The target is an HTH merR-type domain-containing protein from Candidatus Levybacteria, possibly shown here as a single domain of a longer chain. MerR-type domains are best known as DNA-binding modules. The binder is a nanobody, a single antibody domain that makes most of its contacts through three loops, CDR1, CDR2 and CDR3. The site is chemically mixed: greasy side chains lie among exposed backbone groups, polar residues and several positive charges. A good binder must cover the grease, satisfy the backbone and meet the charge, all in one pose.

Every structure and every change in binding described here is computed; none has been measured.

Target sequence: MTNQTLSINNLPDLLTVREVAQILRVSPLTIKRWGKRGKLPAIRINSRGDRRYKKEAVLWLLGIQQRG

Starting nanobody: QVQLVESGGGVVQTGDSLMLSCTVSGHIDNVLYTGWFRQTPRKQREFVAAINRNGDVTIYGNSVKGRFTVSRDNAKNMVYLRMNSLKPEDTAVYFCAVGEFYEDDDDPYFKWVYWGQGTQVTVSS

This is the structural model for those sequences.
């Protein structure tokens, strides 16, 4: 198995489901459920319905506030 | 219960490097992140850096990005903060903390639960 270090600071402002799952250590199913409930809103970025998540919102769930 | 002990603080000059250590022991099965925060008397506690249990995700505060590196050695149950290019504004008490994910039926949540006593870092001009 390949372990790749993910520095959130090097990621764009919108994250994929895979990146969110790695950061929060929750399943992609849980992440999609949070999107439907509004806990972590999903942004659809194309006609295929691919989901993105705001990095700031993910950090907020971790109790990390980098903007005043 | 999780126990945290910081070490490595001290007095250094502007431009110096310093490495802080945090020993993490006890019941660590629920630990998701170990992180560093810092506190000055006049400001709210500031997030500095964090690394997850596996070491495959790191997060840095905006004021330290590019200068500080968080790392871990799971064989020793240690988390480190390497601070390069130190400035007087980095002067603070640095705290190690552990964040855990709590399950609640359908709505798990994250909280920074356990904290060390802190180690002083003073950067002289």
């Amino acid at each position: 198995m390949t372990n790749q270090t993910l520095s959130i600071n090097n990621l764009p402002d919108l994250l994929t489901v895979r990146e969110v799952a790695q950061i929060l250590r929750v399943s992609p199913l849980t992440i999609k459920r949070w999107g439907k409930r509004g806990k972590l809103p999903a942004i659809r970025i194309n006609s295929r319905g691919d989901r993105r998540y705001k990095k700031e919102a993910v950090l907020w769930l971790l109790g990390i506030q980098q903007r005043g | 219960q999780v126990q945290l002990v910081e070490s490595g603080g001290g007095v250094v000059q502007t431009g110096d490097s310093l490495m802080l250590s945090c020993t993490v022991s006890g019941h660590i099965d629920n630990v998701l992140y170990t992180g560093w925060f810092r506190q000055t008397p006049r400001k709210q506690r500031e997030f500095v850096a964090a690394i997850n249990r596996n070491g495959d995700v790191t997060i840095y505060g905006n004021s330290v990005k590019g200068r500080f590196t968080v790392s871990r050695d799971n064989a020793k149950n240690m988390v480190y903060l390497r601070m390069n290019s130190l400035k007087p504004e980095d002067t603070a008490v640095y705290f190690c903390a552990v964040g855990e994910f709590y399950e609640d039926d359908d709505d798990p949540y994250f909280k920074w639960v356990y904290w060390g006593q802190g180690t002083q870092v003073t950067v002289s001009s």

Binder residues are numbered sequentially along the chain shown, not by an antibody scheme. In the starting model, CDR2 lies along target residues Leu6 and Ile8, with binder Ile59 also touching target Leu59 and Ile64. In CDR1, Tyr33 reaches the target's Ile23 and Leu62. CDR3 supplies Asp107 to pair with target Lys39, and Phe101, Pro108, Phe110 and Trp112 to cover nonpolar surface. Each candidate below is built on the running best and replaces it only if it is predicted to bind better.

The first candidate makes one change in CDR2, Val57Ile. It is favored by the calculation and becomes the running best. Val57 touches the target's Leu6, Ile8, Gln22 and Ile23; Ile57 is listed against only Ile8 and Gln22. The contacts therefore don't explain the gain, though the slightly larger greasy side chain may suit this mostly nonpolar patch.

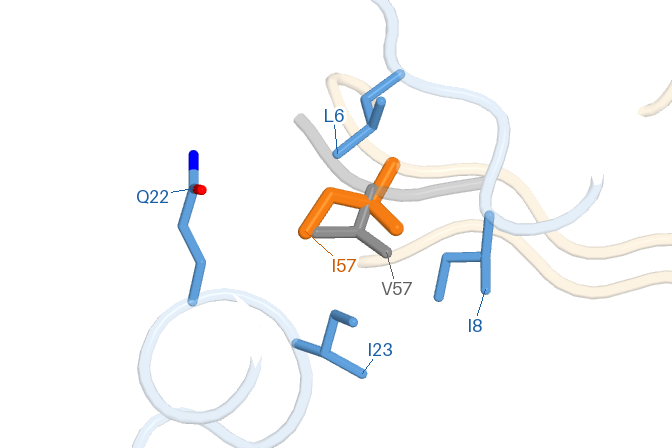
Val57Ile in close-up, with the old side chain gray, the new one orange and target residues Leu6, Ile8, Gln22 and Ile23 blue. Only one of the repeated predictions is pictured each time, with dashes for its possible hydrogen bonds; some don't hold up in repeat predictions, and the text doesn't count them.

The next candidate carries two changes in CDR3, Pro108Trp and Trp112Ile. Together they are predicted to be highly damaging, and the running best stays. Before the changes, the backbone of Pro108 hydrogen-bonds to target Lys39, while the Trp112 side chain bonds to the backbone of Leu62 and covers Ile64. The model finds no reliable placement for the altered binder, so its contacts can't be read. One plausible factor is that isoleucine has no polar group with which to replace the tryptophan's hydrogen bond.

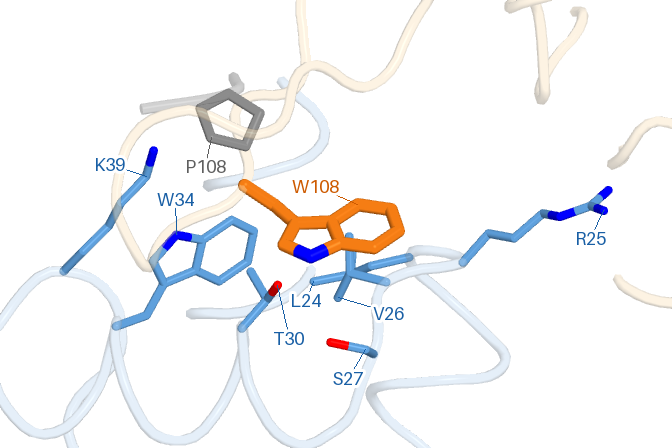
Pro108Trp, laid onto the earlier pose, near target residues Leu24, Arg25, Val26, Ser27, Thr30, Trp34 and Lys39.

Another candidate combines Tyr33Gln in CDR1, Asp56Asn in CDR2 and Pro108Arg in CDR3. Its predicted affinity is far lower, and it is set aside. Tyr33 had bonded to the backbone of target Ile23 and covered Leu62, Asp56 had paired backbone to backbone with Leu6, and Pro108 had held Lys39 through its backbone. No dependable complex emerges with the three changes. Arginine at 108 would bring positive charge toward a lysine, which may contribute, but the trio can't be separated.

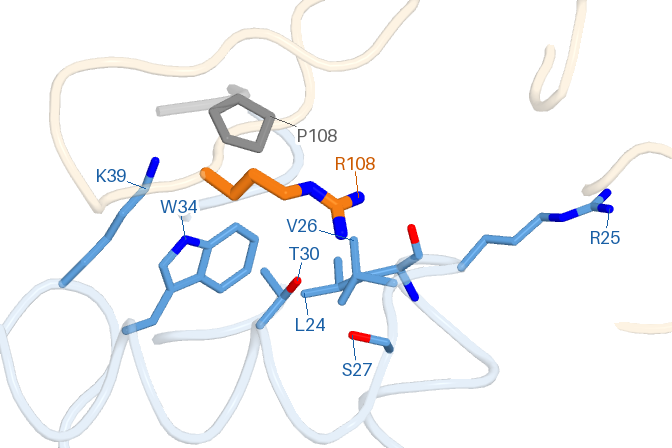
Pro108Arg, laid onto the earlier pose, near target residues Leu24, Arg25, Val26, Ser27, Thr30, Trp34 and Lys39.

Two CDR2 changes, Ile57Trp and Ile59Ser, join Phe101Ser in CDR3 in the next candidate. It is inferior by the score, by a wide margin, so Ile57, Ile59 and Phe101 all remain. Ile57 rests on target Ile8 and Gln22; Ile59 covers Ile8, Leu59 and Ile64; Phe101 lies against Leu24, Val26 and Trp34. The modelled binding mode can no longer be trusted. Two small polar serines replacing greasy side chains probably leave nonpolar target surface poorly covered.

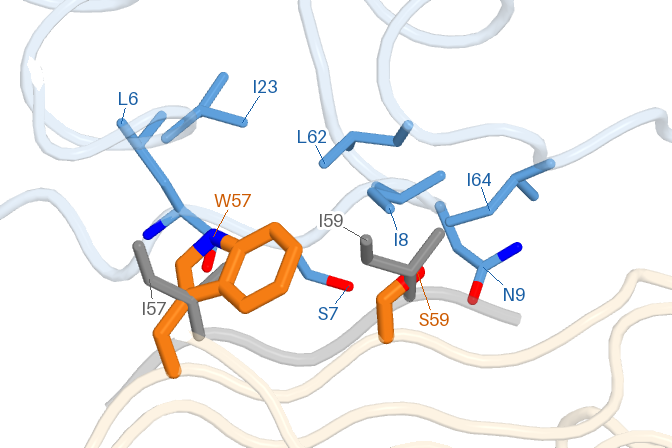
Ile57Trp and Ile59Ser beside target residues Leu6, Ser7, Ile8, Asn9, Ile23, Leu62 and Ile64.

Next come Tyr33Gln, Ile59Arg and Asp107Glu, one change in each CDR. The set is strongly disfavored by the calculation, and nothing is carried forward. It disturbs Tyr33's contacts with target Ile23 and Leu62, Ile59's greasy contacts, and Asp107's salt bridge with Lys39 and hydrogen bond to Trp34. The prediction offers no firm pose to compare. Glutamate keeps the negative charge, so the likelier trouble is arginine's charge in a nonpolar pocket, though no single change is isolated.

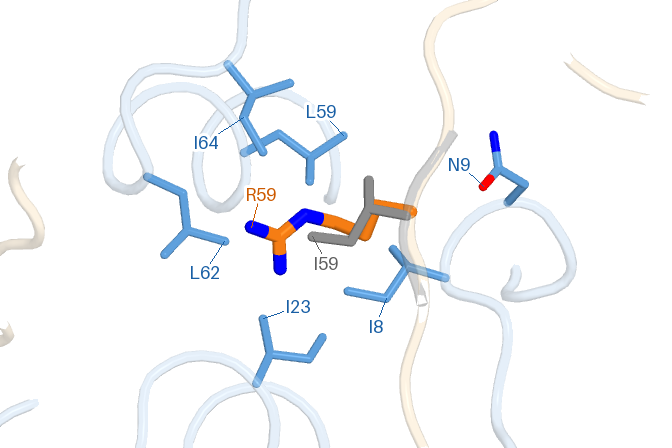
Ile59Arg, laid onto the earlier pose, near target residues Ile8, Asn9, Ile23, Leu59, Leu62 and Ile64.

A single CDR1 change, Tyr33Asn, makes up the next candidate. Predicted affinity is much lower, and Tyr33 is kept. Here the result belongs to one residue. Tyr33 combines a side-chain hydrogen bond to the backbone of target Ile23 with contact against Leu62. Asparagine is polar but small and has no aromatic ring, so it probably can't do both jobs. The model gives no trustworthy arrangement in which to check what it does instead.

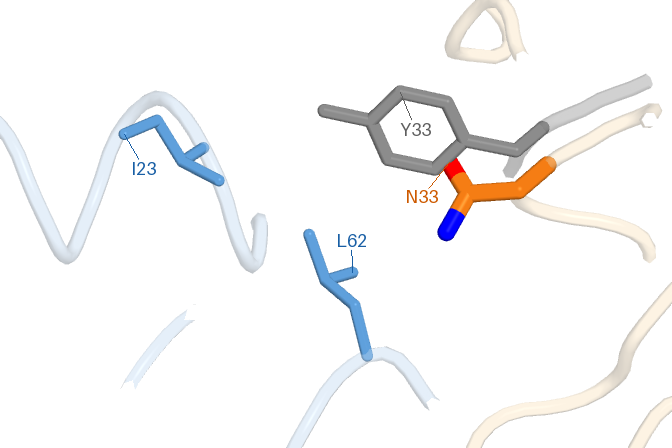
Tyr33Asn beside target residues Ile23 and Leu62.

The candidate after that changes Ile59Asn in CDR2 and both Phe101Ile and Trp112Tyr in CDR3. The combination is predicted to be severely damaging, leaving the running best as it was. Ile59 had covered target Ile8, Leu59 and Ile64, Phe101 had touched Leu24, Val26 and Trp34, and Trp112 had joined the Leu62 backbone and Ile64. With the binding mode now uncertain, blame can't be divided. Polar asparagine in the greasy Ile59 pocket is a reasonable suspect.

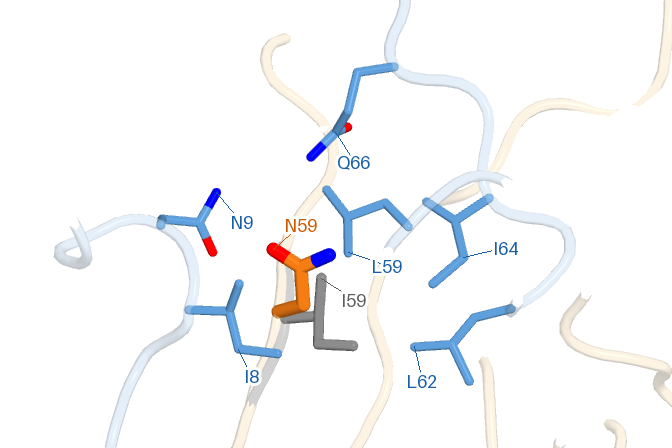
Ile59Asn, laid onto the earlier pose, near target residues Ile8, Asn9, Leu59, Leu62, Ile64 and Gln66.

Leu32Ala in CDR1 now comes with Gly99Asn and Phe110Tyr in CDR3. This candidate is superior by the score, and all three changes enter the running best. Leu32 had rested on target Arg25; Ala32 makes no steady contact. Asn99, where glycine had touched nothing, hydrogen-bonds to the backbone of Leu62. Phe110 had met only Leu62, whereas Tyr110 bonds to the backbone of Leu24 and also touches Trp34, Leu61 and Leu62. The new polar groups plausibly help by satisfying exposed backbone, but the three changes share the credit.

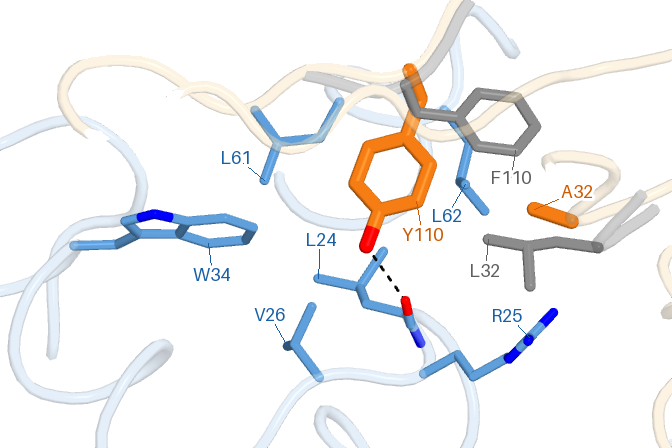
Phe110Tyr and Leu32Ala beside target residues Leu24, Arg25, Val26, Trp34, Leu61 and Leu62.

Two more CDR3 changes, Asp106Trp and Trp112Tyr, form the next candidate. It is predicted to be far weaker, and neither change is retained. The backbone of Asp106 bonds to target Arg37, and Trp112 now bonds to the backbone of both Leu62 and Gly63 while covering Gly63 and Ile64. The altered loop yields no convincing pose. Tryptophan at 106 is much bulkier than aspartate and may not fit, but the pair leaves that unproven.

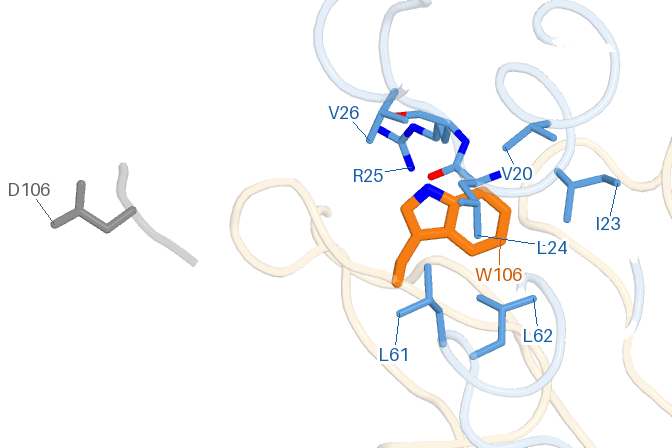
Asp106Trp, laid onto the earlier pose, near target residues Val20, Ile23, Leu24, Arg25, Val26, Leu61 and Leu62.

Tyr33Trp in CDR1 is then paired with Tyr110Pro in CDR3. The pair is disfavored by the calculation, a plain loss, and both tyrosines stay. Trp33 keeps the bond to the backbone of target Ile23 and the contact with Leu62, and adds Ile8. Pro110 loses the bond to the Leu24 backbone and touches only the target's Trp60 and Leu61. The whole pose also shifts, costing binder Tyr60 its contacts with Asn9 and Gln66. Proline's lack of an aromatic ring may matter, though the shift blurs any simple account.

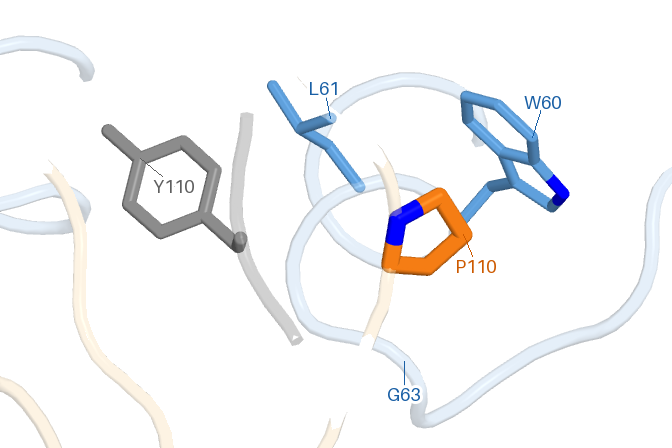
Tyr110Pro beside target residues Trp60, Leu61 and Gly63, with the old binder laid onto the new pose.

The next candidate tests CDR3 with Asn99Trp alone. Predicted affinity falls sharply, and Asn99 remains. Trp99 still bonds to the backbone of target Leu62 and even adds contact with its side chain. The losses lie elsewhere: Asn62 lets go of the Arg67 backbone, Pro108 of Lys39, and Tyr110 of the Leu24 backbone. A likely reading is that the large side chain crowds its surroundings, so local gains cost more than they return.

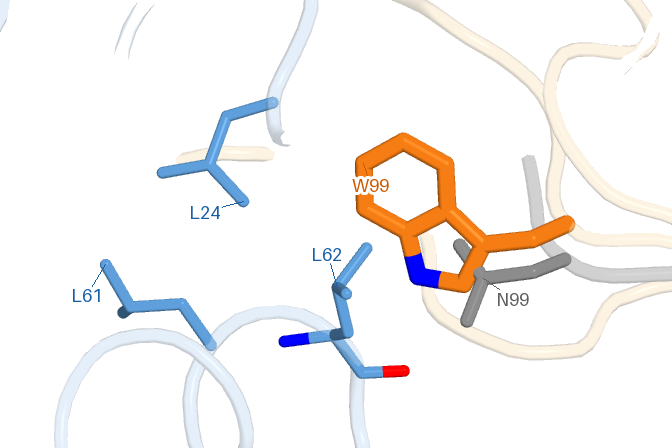
Asn99Trp beside target residues Leu24, Leu61 and Leu62.

Ile57Val in CDR2 is now combined with Tyr110Trp in CDR3. The pair is predicted to be tolerated, with affinity about level, so the running best doesn't move. Val57 regains contact with target Leu6 and Ile23. Trp110 gives up the hydrogen bond to the Leu24 backbone but keeps its greasy neighbors and adds Val26, which Phe101 no longer touches. Broader aromatic contact may offset the lost bond, although two changes at once could also mask each other.

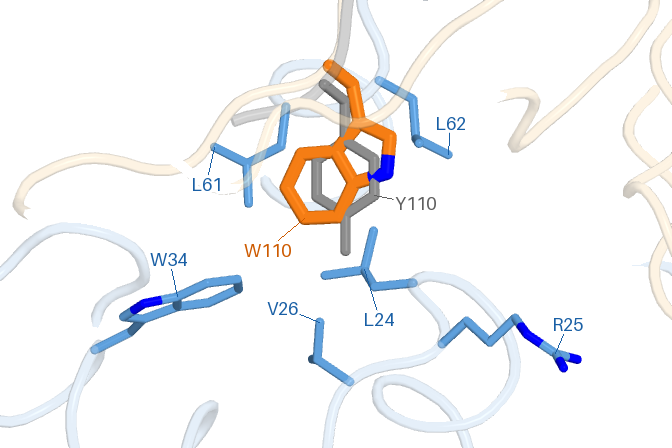
Tyr110Trp beside target residues Leu24, Arg25, Val26, Trp34, Leu61 and Leu62.

Another CDR2 pair follows, Asp56Thr with Ile57Val. By the score it is neither superior nor inferior, and Asp56 and Ile57 are kept. Thr56 preserves the backbone-to-backbone bond with target Leu6, an interaction that doesn't depend directly on side-chain charge. Val57 touches Leu6, Gln22 and Ile23 in place of Ile8 and Gln22. Both residues at 57 are greasy and similar in size, which fits the small net effect.

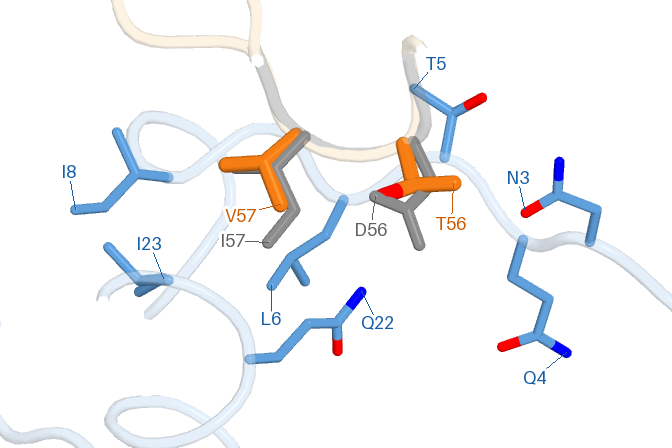
Ile57Val and Asp56Thr beside target residues Asn3, Gln4, Thr5, Leu6, Ile8, Gln22 and Ile23.

CDR1 is changed again, this time by Tyr33Thr alone. This is predicted to be heavily damaging, and the tyrosine stays. Thr33 still touches target Ile23 but loses the hydrogen bond to its backbone and the contact with Leu62. Farther away, Asn62 releases the Arg67 backbone and Lys65 leaves Asn9. Threonine has a hydroxyl but is much smaller than tyrosine and lacks the ring, so it probably can't span the same ground.

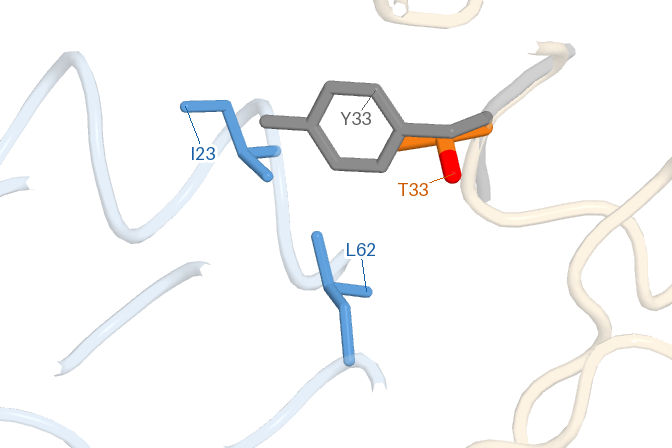
Tyr33Thr beside target residues Ile23 and Leu62, with the old binder laid onto the new pose.

In CDR3, Asn99Ile is tried by itself. The candidate is inferior by the score, plainly though not drastically, and Asn99 is retained. Ile99 covers target Leu62 but no longer bonds to its backbone, and nearby Trp112 loses its contact and hydrogen bond with Gly63. An isoleucine side chain can't hydrogen-bond, so the added greasy contact apparently fails to repay the polar one.

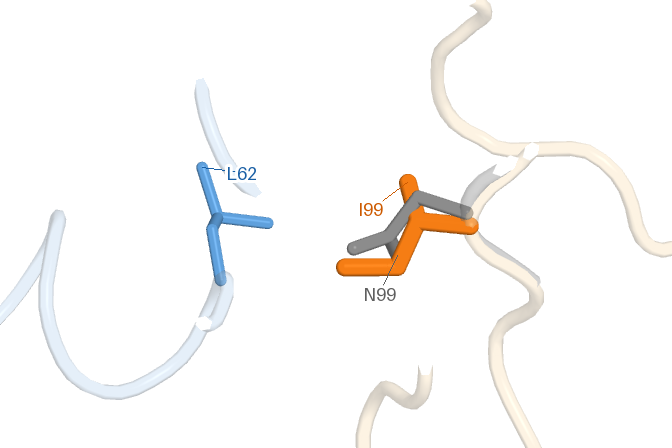
Asn99Ile beside target residue Leu62.

Tyr110Trp returns, now as a lone CDR3 change. The calculation finds it neutral, and the running best keeps Tyr110. As in the earlier pair, Trp110 loses the bond to the Leu24 backbone, holds target Leu24, Trp34, Leu61 and Leu62, and gains Val26. Binder Asn62 also drops its bond to the Arg67 backbone. At this position, a larger aromatic surface seems able to stand in for tyrosine's hydrogen bond.

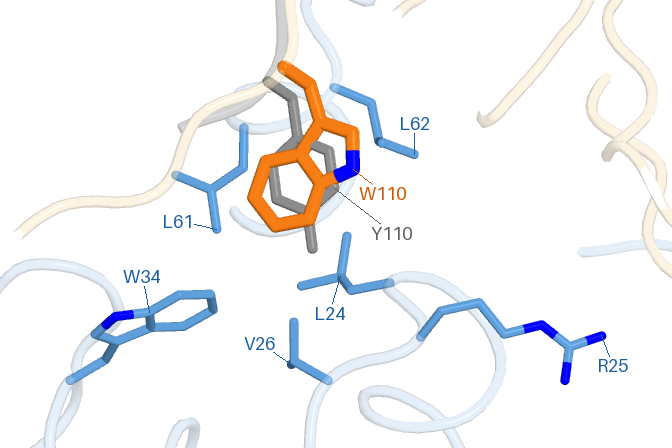
Tyr110Trp, as a single change, beside target residues Leu24, Arg25, Val26, Trp34, Leu61 and Leu62.

Asp29Ser in CDR1 accompanies Phe101Leu in CDR3. The pair is predicted to be advantageous, and both changes join the running best. Residue 29 has no steady target contact before or after. Phe101 had touched target Val26, while Leu101 only grazes Leu24 and Arg25, so the direct contacts don't explain the gain. Pro108 does add Val26 and Thr30; perhaps the smaller leucine leaves it room. Neither change is tested alone.

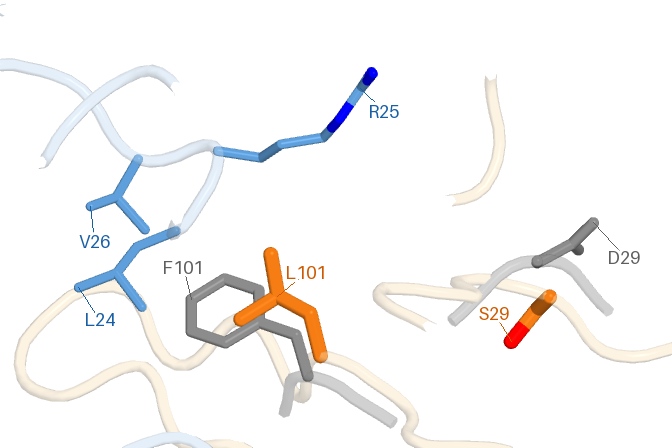
Phe101Leu and Asp29Ser beside target residues Leu24, Arg25 and Val26.

The next candidate alters CDR2 with Asn54Glu and Gly55Asn, and CDR3 with Asp107Tyr. It is strongly disfavored by the calculation, and all three are dropped. Glu54 forms a salt bridge with target Arg25, and Asn55 bonds to the backbone of Gln22. Against these gains, Tyr107 rests on Lys39 but loses Asp107's salt bridges with Arg37 and Lys39, and Asp56 loses its backbone pairing with Leu6. Giving up a negative charge that faces two positive ones is a likely cost, though not an isolated one.

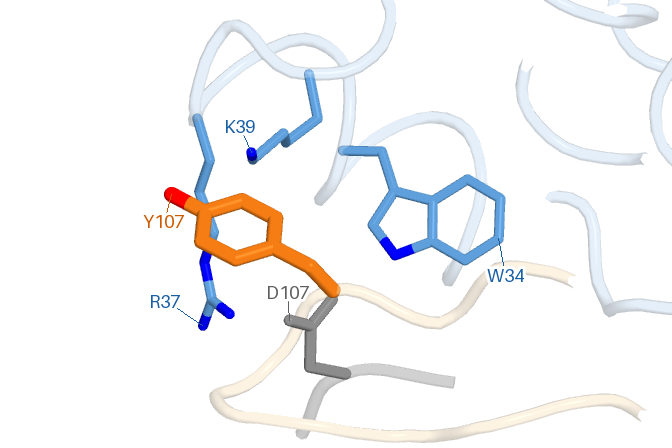
Asp107Tyr beside target residues Trp34, Arg37 and Lys39.

Tyr33Phe in CDR1 and Ile59Arg in CDR2 make up another candidate. Its predicted affinity is far lower, and the running best stands. Phe33 keeps the ring but can't make tyrosine's side-chain bond to the backbone of target Ile23. Arg59 puts a charge where isoleucine had covered Ile8, Leu59 and Ile64. No credible pose results, so the two effects can't be weighed separately.

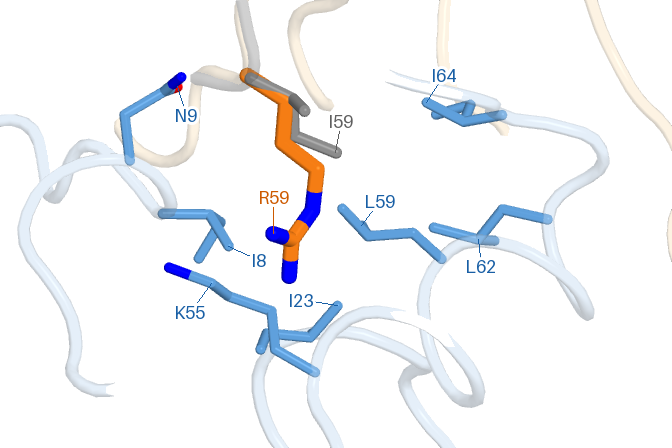
Ile59Arg, laid onto the earlier pose, near target residues Ile8, Asn9, Ile23, Lys55, Leu59, Leu62 and Ile64.

That was the last candidate. The overall best is the design carrying Asp29Ser, Leu32Ala, Val57Ile, Gly99Asn, Phe101Leu and Phe110Tyr, and its predicted affinity is far higher than the starting nanobody's.

Best design: QVQLVESGGGVVQTGDSLMLSCTVSGHISNVAYTGWFRQTPRKQREFVAAINRNGDITIYGNSVKGRFTVSRDNAKNMVYLRMNSLKPEDTAVYFCAVNELYEDDDDPYYKWVYWGQGTQVTVSS

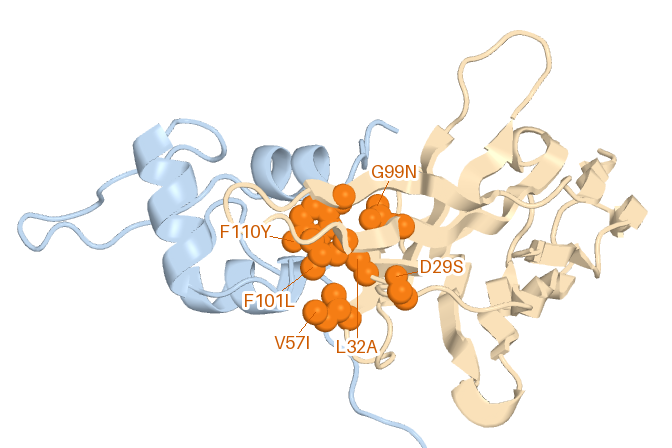
The whole final complex, with the target pale blue, the binder pale orange and the side chains that differ from the start shown as orange spheres.

What does this target want from a binder? The predictions most clearly favor tyrosine at 33, which combines an aromatic ring with a hydrogen bond to the Ile23 backbone; asparagine and threonine each fail there alone. At 99 they favor asparagine, a modest polar side chain that reaches the Leu62 backbone, over bulky tryptophan or purely greasy isoleucine. At 110, tyrosine and tryptophan score alike, so a large aromatic seems to be what counts.

In CDR2, residue 57 should be greasy, with isoleucine and valine nearly interchangeable in later tests. Residue 59 probably should be too: serine, asparagine and arginine all appear in failed candidates, though always with other changes. At 56, the backbone pairing with Leu6 looks more important than the aspartate itself.

The rest of CDR3 calls for more caution. Asp107 suits the positive charges of Arg37 and Lys39, while Pro108 and Trp112 hold contacts that no tested combination replaces successfully, yet none of these three was changed alone. Leucine at 101 is known only from a favorable pair. Framework residues Phe47, Tyr60, Asn62 and Lys65 also touch the target but were never varied.

The predictions therefore advise against charge or small polar groups in the Ile59 pocket, against losing the ring at 33, and against bulk at 99. They also show that a new contact is no guarantee of a gain: a change can add one locally and still weaken the predicted interface as a whole.